An arginine on one of the target's helices meets the starting binder in three ways: it hydrogen-bonds to the backbone, pairs with an aspartate and lies against a phenylalanine. The target is a bacterial CarD-like/TRCF RNAP-interacting domain-containing protein, and the 70-residue minibinder faces it with helices 2 and 3 and the loop between them.

Target sequence: MATKSKKVTDKYKPNQFVVHPHHGAAKVIRKVNKNVEIFVEGEPKSKRIQYFEIEVLLDGLTVMVPVENVDEVIRPVISKSAVSRKVFPIFKEKPEEAGTNWSRWYKVLTEKMTSGDIIQVAEVVRDLTHAQINKGISPALKRMLAKARMTLASEIACALEIDEEAAVDKISQYLPEEDPDDGL

Starting binder: QDYEFDIDDFGGDNEKLYKYFISQIEKFKSSLKILYRIQLTFLNYSDLFSDKQFDEVMRLFRKYLKEAKQ

Predicted starting complex, target first:
Amino acid sequence: MATKSKKVTDKYKPNQFVVHPHHGAAKVIRKVNKNVEIFVEGEPKSKRIQYFEIEVLLDGLTVMVPVENVDEVIRPVISKSAVSRKVFPIFKEKPEEAGTNWSRWYKVLTEKMTSGDIIQVAEVVRDLTHAQINKGISPALKRMLAKARMTLASEIACALEIDEEAAVDKISQYLPEEDPDDGL
Amino acid sequence: QDYEFDIDDFGGDNEKLYKYFISQIEKFKSSLKILYRIQLTFLNYSDLFSDKQFDEVMRLFRKYLKEAKQ
Repeated sequence: MATKSKKVTDKYKPNQFVVHPHHGAAKVIRKVNKNVEIFVEGEPKSKRIQYFEIEVLLDGLTVMVPVENVDEVIRPVISKSAVSRKVFPIFKEKPEEAGTNWSRWYKVLTEKMTSGDIIQVAEVVRDLTHAQINKGISPALKRMLAKARMTLASEIACALEIDEEAAVDKISQYLPEEDPDDGL
Repeated sequence: QDYEFDIDDFGGDNEKLYKYFISQIEKFKSSLKILYRIQLTFLNYSDLFSDKQFDEVMRLFRKYLKEAKQ
């Protein structure tokens, strides 16, 4: 891996919407350079590191993402057309059940939650909603479901340019009806 | 009169953080927009709370989101 084949510094443009795994939907503002102190063989050195400055849409928080690992941190917000074509159909597919290997099932769900892929987050919402209705789910899984639903609603709200209440309502239309006290 | 959040204000005191979320939910219980903002923030830190605390906070969200929609 001696050279990069694509320019990560050009991947995101000002005003482009992106998703941060902890902060949700955000807008790219600019690229900035910052001098950061590092140690080379025990000696302090000043290194110029380039960042994407992003602004979190919900609260206006400014977050700095190093350009060198930007693809490990953020991604583009899903397109409006992809929501209807790729995300909502997930809820119509047969849910994956725990079966006899609960530990592997839990690990797969956790990996999906940390993947940064909204389609995989939708799969978590599908699978945990059905598990909650059929057998109930543990407290740890109740927390995961709540986080998955809000993560999904936040990105869909950004992609469709609607408020989060409307996004929550649209997601609920695709899911089996459940007792509010069980899931949220 | 706006919702603000900075995790560093709590110095790792999870009971103080829990009480803060309760107080902010009660303060903004009439605003759907602010309640959803509080909920997103709470869920990002929910692993810091007991199951009882988590369930109580989620119960308040369900109650007040339903009331605020009416």

All structures and binding changes here are computational predictions, not observations. Each trial edits the best binder so far, called the incumbent.

## Trial 1: R62K

On helix 3, R62 hydrogen-bonds to the target's P180 backbone and salt-bridges its D181. How does R62K change binding?

Predicted binding stays about as is, and the edit is set aside. Lysine keeps the hydrogen bond but trades the bridge for contact with target L184, so that bridge seems dispensable.

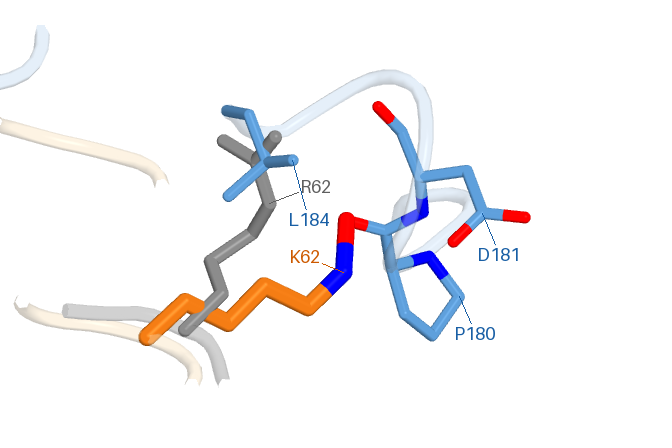
R62K near P180, D181 and L184, with the old side chain gray, the new one orange and target residues blue. Each close-up shows one of several predicted models, with close polar atoms joined by dashes; some don't hold up in repeat predictions, and the text doesn't count them.

## Trial 2: L32N

L32, on helix 2, rests against target E165. Does the L32N variant retain less affinity than the incumbent?

No, its computed affinity is about the same, and leucine stays. Asparagine hydrogen-bonds to E165, perhaps offsetting the lost packing.

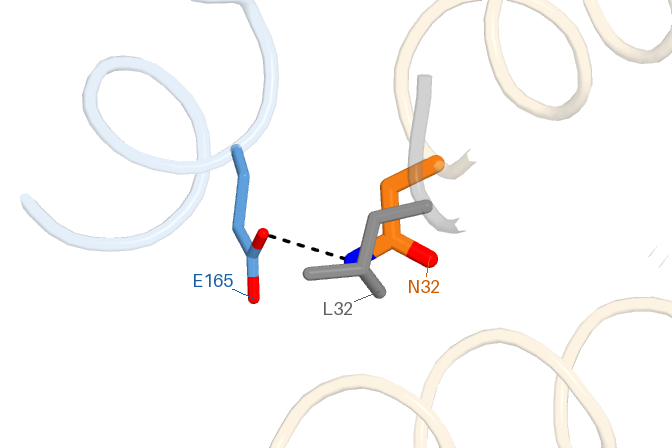
L32N beside target E165.

## Trial 3: D47V

D47, late in helix 2, only grazes target R143. Does binding survive D47V intact?

No, predicted binding weakens sharply, and the variant cannot be placed reliably on the target. The slight original contact does not explain this. Valine may disturb the helix end or remove a useful negative charge near the arginine.

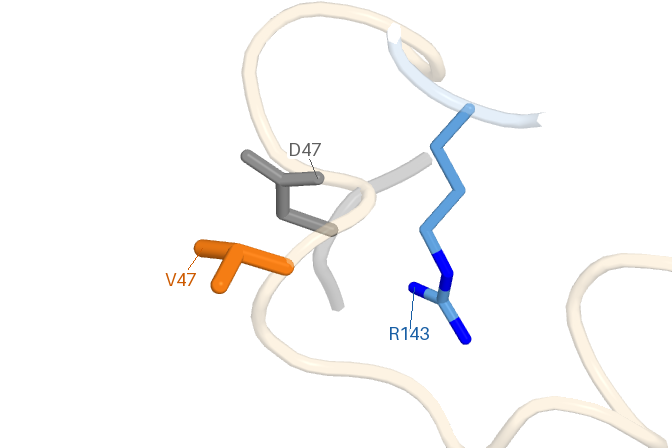
D47V beside target R143.

## Trial 4: K69R

K69, on helix 3, forms a salt bridge with target D169. Is K69R better, worse or a tie?

It is a predicted tie, so the incumbent stands. Arginine makes the same bridge, suggesting that either positive side chain serves.

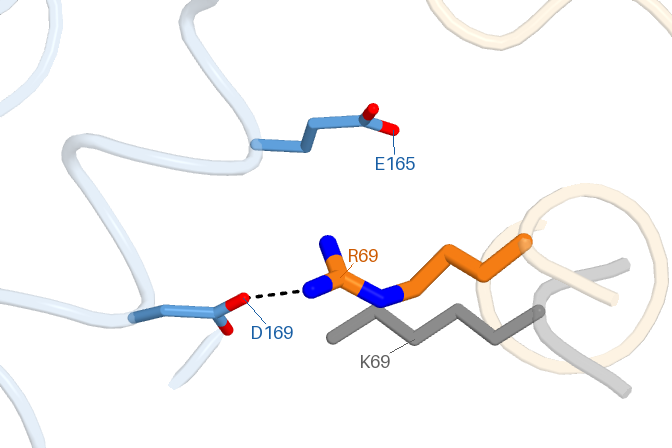
K69R with target E165 and D169.

## Trial 5: S50E

The loop residue S50 hydrogen-bonds through its backbone to target R143. Is S50E deleterious to binding?

No, it is modelled as neutral, and serine stays. The bond persists, as it needs no particular side chain. Elsewhere, binder Y36 gains contact with target E164, while binder R62 stops packing against target D181.

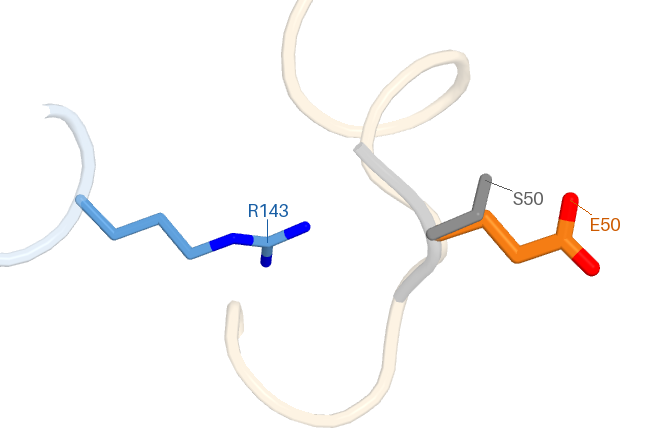
S50E beside target R143.

## Trial 6: R37A

R37, on helix 2, lies against target L58 and hydrogen-bonds to its backbone. What does R37A do to binding?

It greatly boosts predicted binding, and this variant becomes the incumbent. Alanine gives up the hydrogen bond but still touches L58. Binder Y36 gains contact with target E164 and a hydrogen bond to target E165, which binder K69 now bridges too. Removing a bulky side chain probably lets the helices seat better.

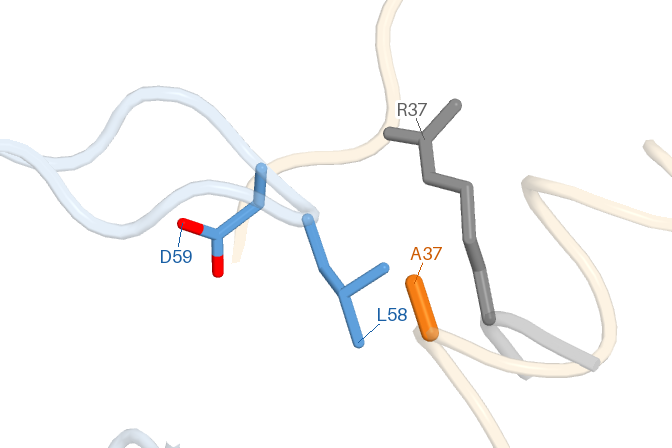
R37A with target L58 and D59.

## Trial 7: A37V

A37 now sits against target L58. Does the A37V variant retain less affinity than the incumbent?

Yes, far less is predicted. Valine still touches L58, but the binder shifts. Its L32 gains contact with target E165, while its Y36 and K69 lose their bonds to that residue and its N44 releases the target's H22 backbone. Since alanine beats both arginine and valine, space here appears tight.

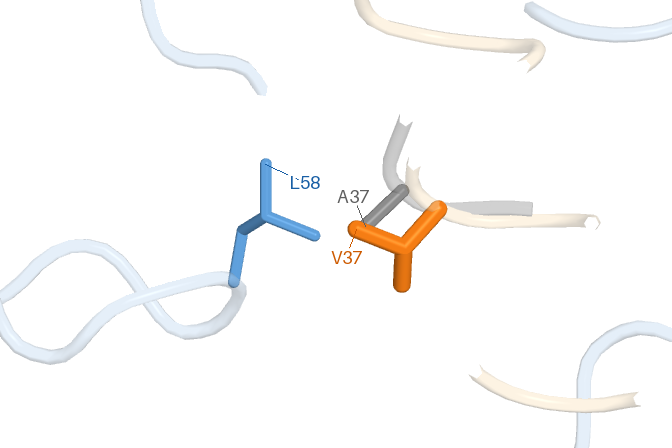
A37V beside target L58.

## Trial 8: F49W

In the loop, the backbone of F49 hydrogen-bonds to target R143. Does binding come through F49W intact?

No, modelled binding weakens. The backbone bond remains, so the contacts offer no explanation, though the larger ring may fit the binder's own fold less well.

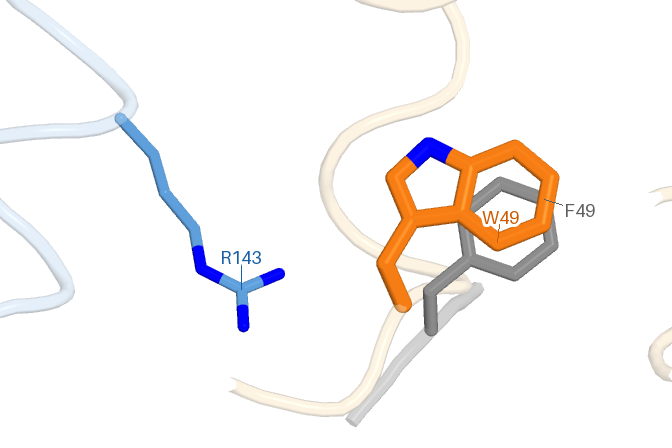
F49W beside target R143.

## Trial 9: K66V

K66, on helix 3, has no lasting contact with the target. Does K66V count as better, worse or a tie?

Worse, by prediction. Valine makes no lasting contact either, so the cause may be indirect: it favors helices less than lysine does, and it removes a positive charge from a helix facing acidic target residues.

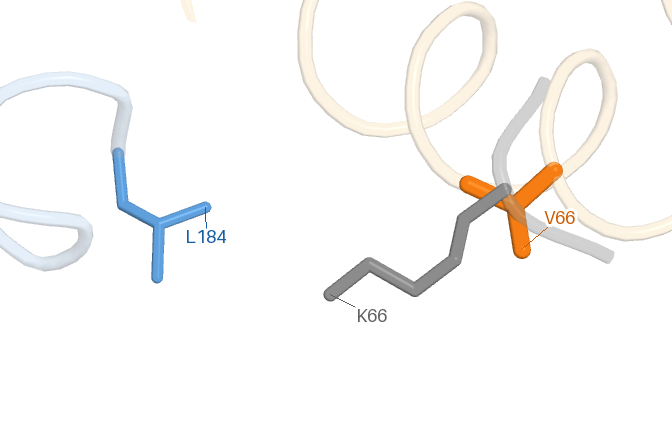
K66V with target L184.

## Trial 10: L40F

L40, on helix 2, nestles against target L58 and M150. Is L40F deleterious to binding?

No, it is predicted to be advantageous, and it joins R37A in the incumbent. Phenylalanine keeps both contacts and also reaches target H23, G24 and S154, while binder N44 gains a hydrogen bond to target K147. The ring likely fills a pocket that leucine leaves partly empty.

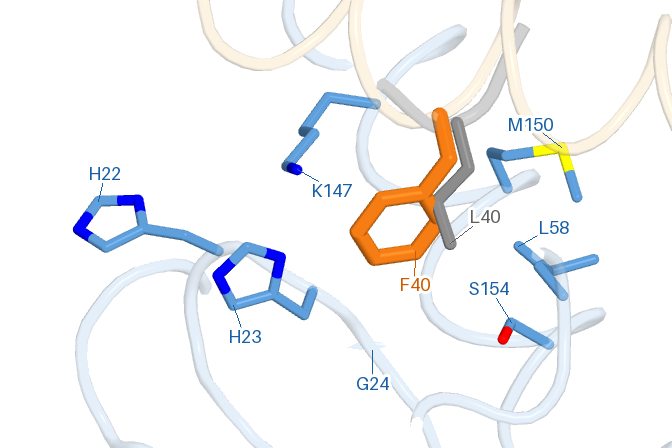
L40F among target H22, H23, G24, L58, K147, M150 and S154.

## Trial 11: D47E

D47 still makes only glancing contact with target R143. How does D47E affect binding?

It leaves computed binding essentially unchanged, and aspartate stays. Glutamate brushes R143 just as lightly. Set beside the valine result, this suggests that an acidic or polar character matters more than exact length.

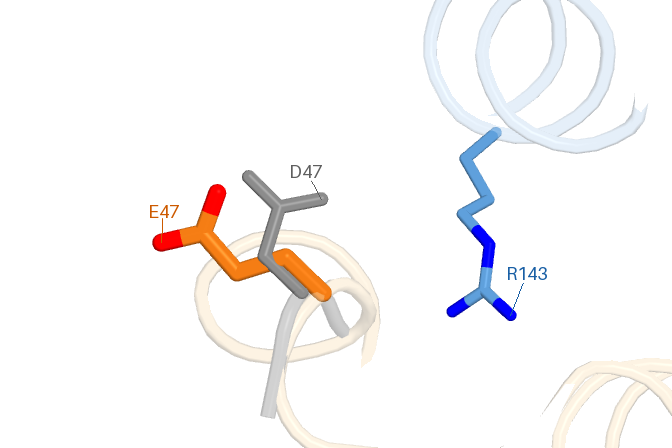
D47E beside target R143.

## Trial 12: F49E

F49 engages target R143 through its backbone. Does the F49E variant hold less affinity than the incumbent?

Yes, its expected affinity is much lower. Glutamate scarcely reaches R143, and binder L48 takes over the backbone bond. New contacts form with target V56 and L61, but binder A37 leaves target L58, and hydrogen bonds to target E165 and H22 disappear. With tryptophan also worse, phenylalanine may have the right size and hydrophobicity to shape the loop.

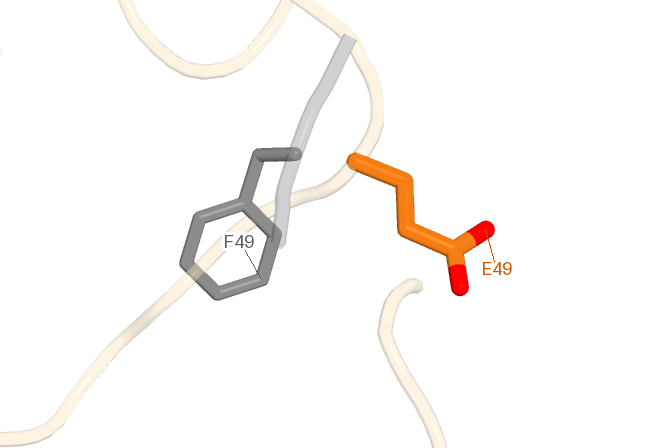
F49E, with no target residue near enough to draw.

## Trial 13: S50D

S50 offers its backbone to target R143. Does binding survive S50D intact?

No, it weakens in the prediction, although the backbone bond holds. The contacts leave this unexplained, and charge alone is an unlikely cause, given the earlier tie with glutamate. Aspartate's carboxylate, held closer to the backbone, may suit this loop less well.

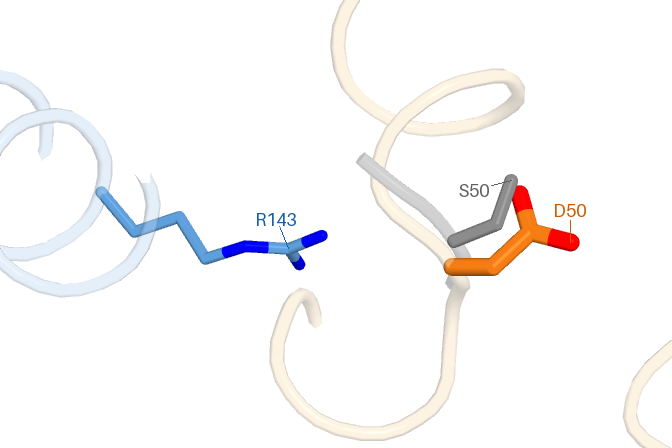
S50D beside target R143.

## Trial 14: S46A

S46, on helix 2, also makes a backbone hydrogen bond to target R143. Is S46A better, worse or a tie?

The computed result is a tie, and serine remains. Alanine preserves the bond, so the serine hydroxyl appears unnecessary.

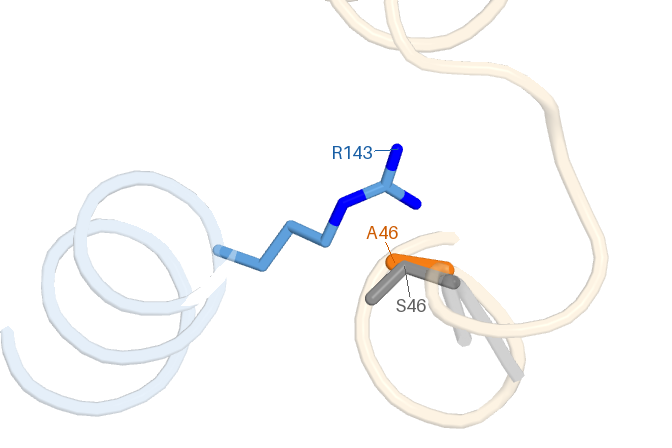
S46A beside target R143.

## Trial 15: S46T

S46T adds a methyl group to that same serine, whose backbone meets target R143. Does it harm binding?

No, the predicted effect is neutral, and the incumbent stands. Threonine keeps the bond and adds packing against R143 without clear benefit. The backbone seems to do the work for all three small residues.

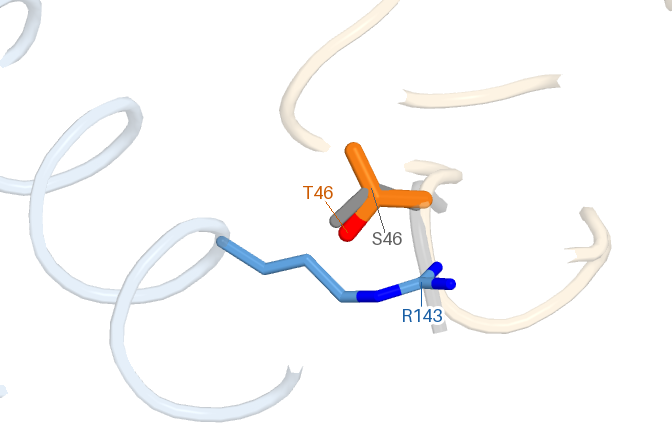
S46T beside target R143.

## Trial 16: Y36R

Y36, on helix 2, lies across target M150, E164, E165 and V168 and hydrogen-bonds to E165. How does Y36R change binding?

It erodes predicted binding. Arginine touches E164 and salt-bridges E165 but abandons M150 and V168, and binder N44 loses its bond to target K147. A charge pair apparently cannot replace the ring's hydrophobic packing.

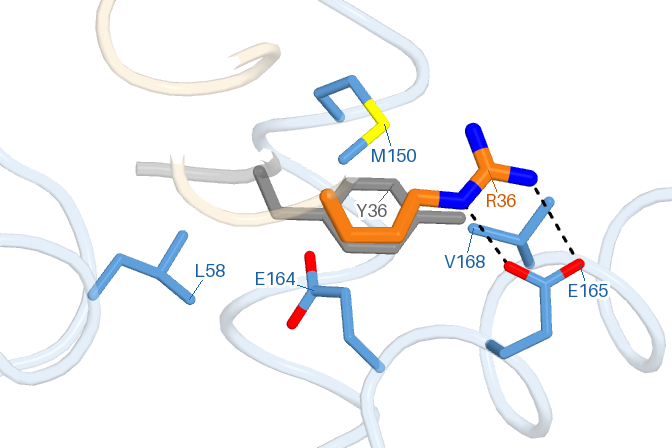
Y36R among target L58, M150, E164, E165 and V168.

## Trial 17: K69R

In the current incumbent, K69 bridges both E165 and D169 of the target. Does K69R retain less affinity in this setting?

No, modelled affinity is about equal, and lysine stays. Arginine keeps both bridges, again suggesting that charge counts for more than shape here.

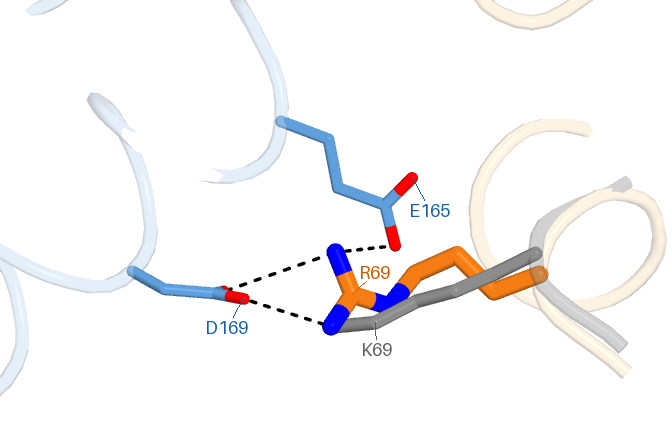
K69R with target E165 and D169.

## Trial 18: D51M

At the start of helix 3, D51 touches target P139 and salt-bridges target R143. Does binding survive D51M intact?

No, predicted binding falls steeply. The binder adopts a different pose, with methionine against target E53, T62 and M64 and its backbone bonded to that of T62. Methionine cannot form the salt bridge, which probably helps fix the original orientation.

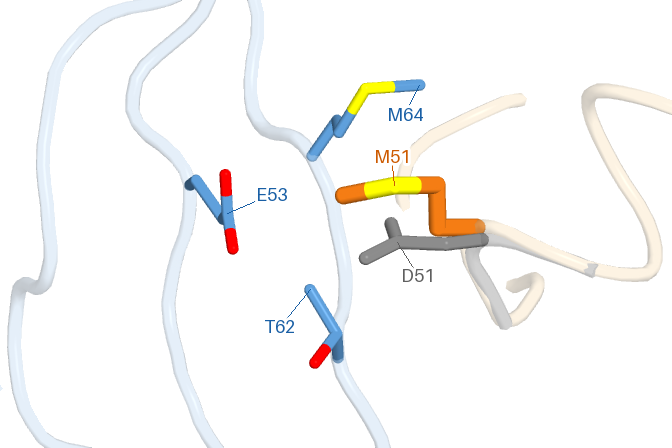
D51M with target E53, T62 and M64, the old binder laid onto the new pose.

## What does this target want from a binder?

The best design carries R37A and L40F. It is predicted to bind far better than the start, with a confidently modelled interface.

Final binder: QDYEFDIDDFGGDNEKLYKYFISQIEKFKSSLKILYAIQFTFLNYSDLFSDKQFDEVMRLFRKYLKEAKQ

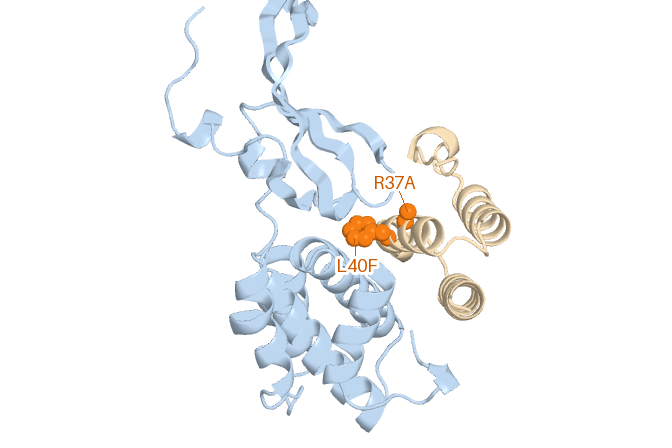
The final complex, target pale blue and binder pale orange, with side chains that differ from the start as orange spheres.

Along binder helix 2, the predictions favor aromatic rings flanking a small residue: tyrosine at 36 over target M150 and V168, alanine at 37 against target L58, and phenylalanine at 40 in the neighboring pocket. Binder Q39, L43 and N44 complete this face, though no trial edits them.

Around target R143, they favor backbone hydrogen bonds from binder positions 46, 49 and 50, supported by an acidic residue at 47, phenylalanine at 49 and aspartate at 51. Either lysine or arginine at binder position 69 suits target E165 and D169, while binder positions 32, 46 and 62 tolerate the substitutions tried.

The predictions argue against giving the binder arginine at 36 or 37, valine at 37, 47 or 66, tryptophan or glutamate at 49, aspartate at 50 or methionine at 51. Positions 47 and 66 add a general caution: a residue that hardly touches the target is not necessarily free to change.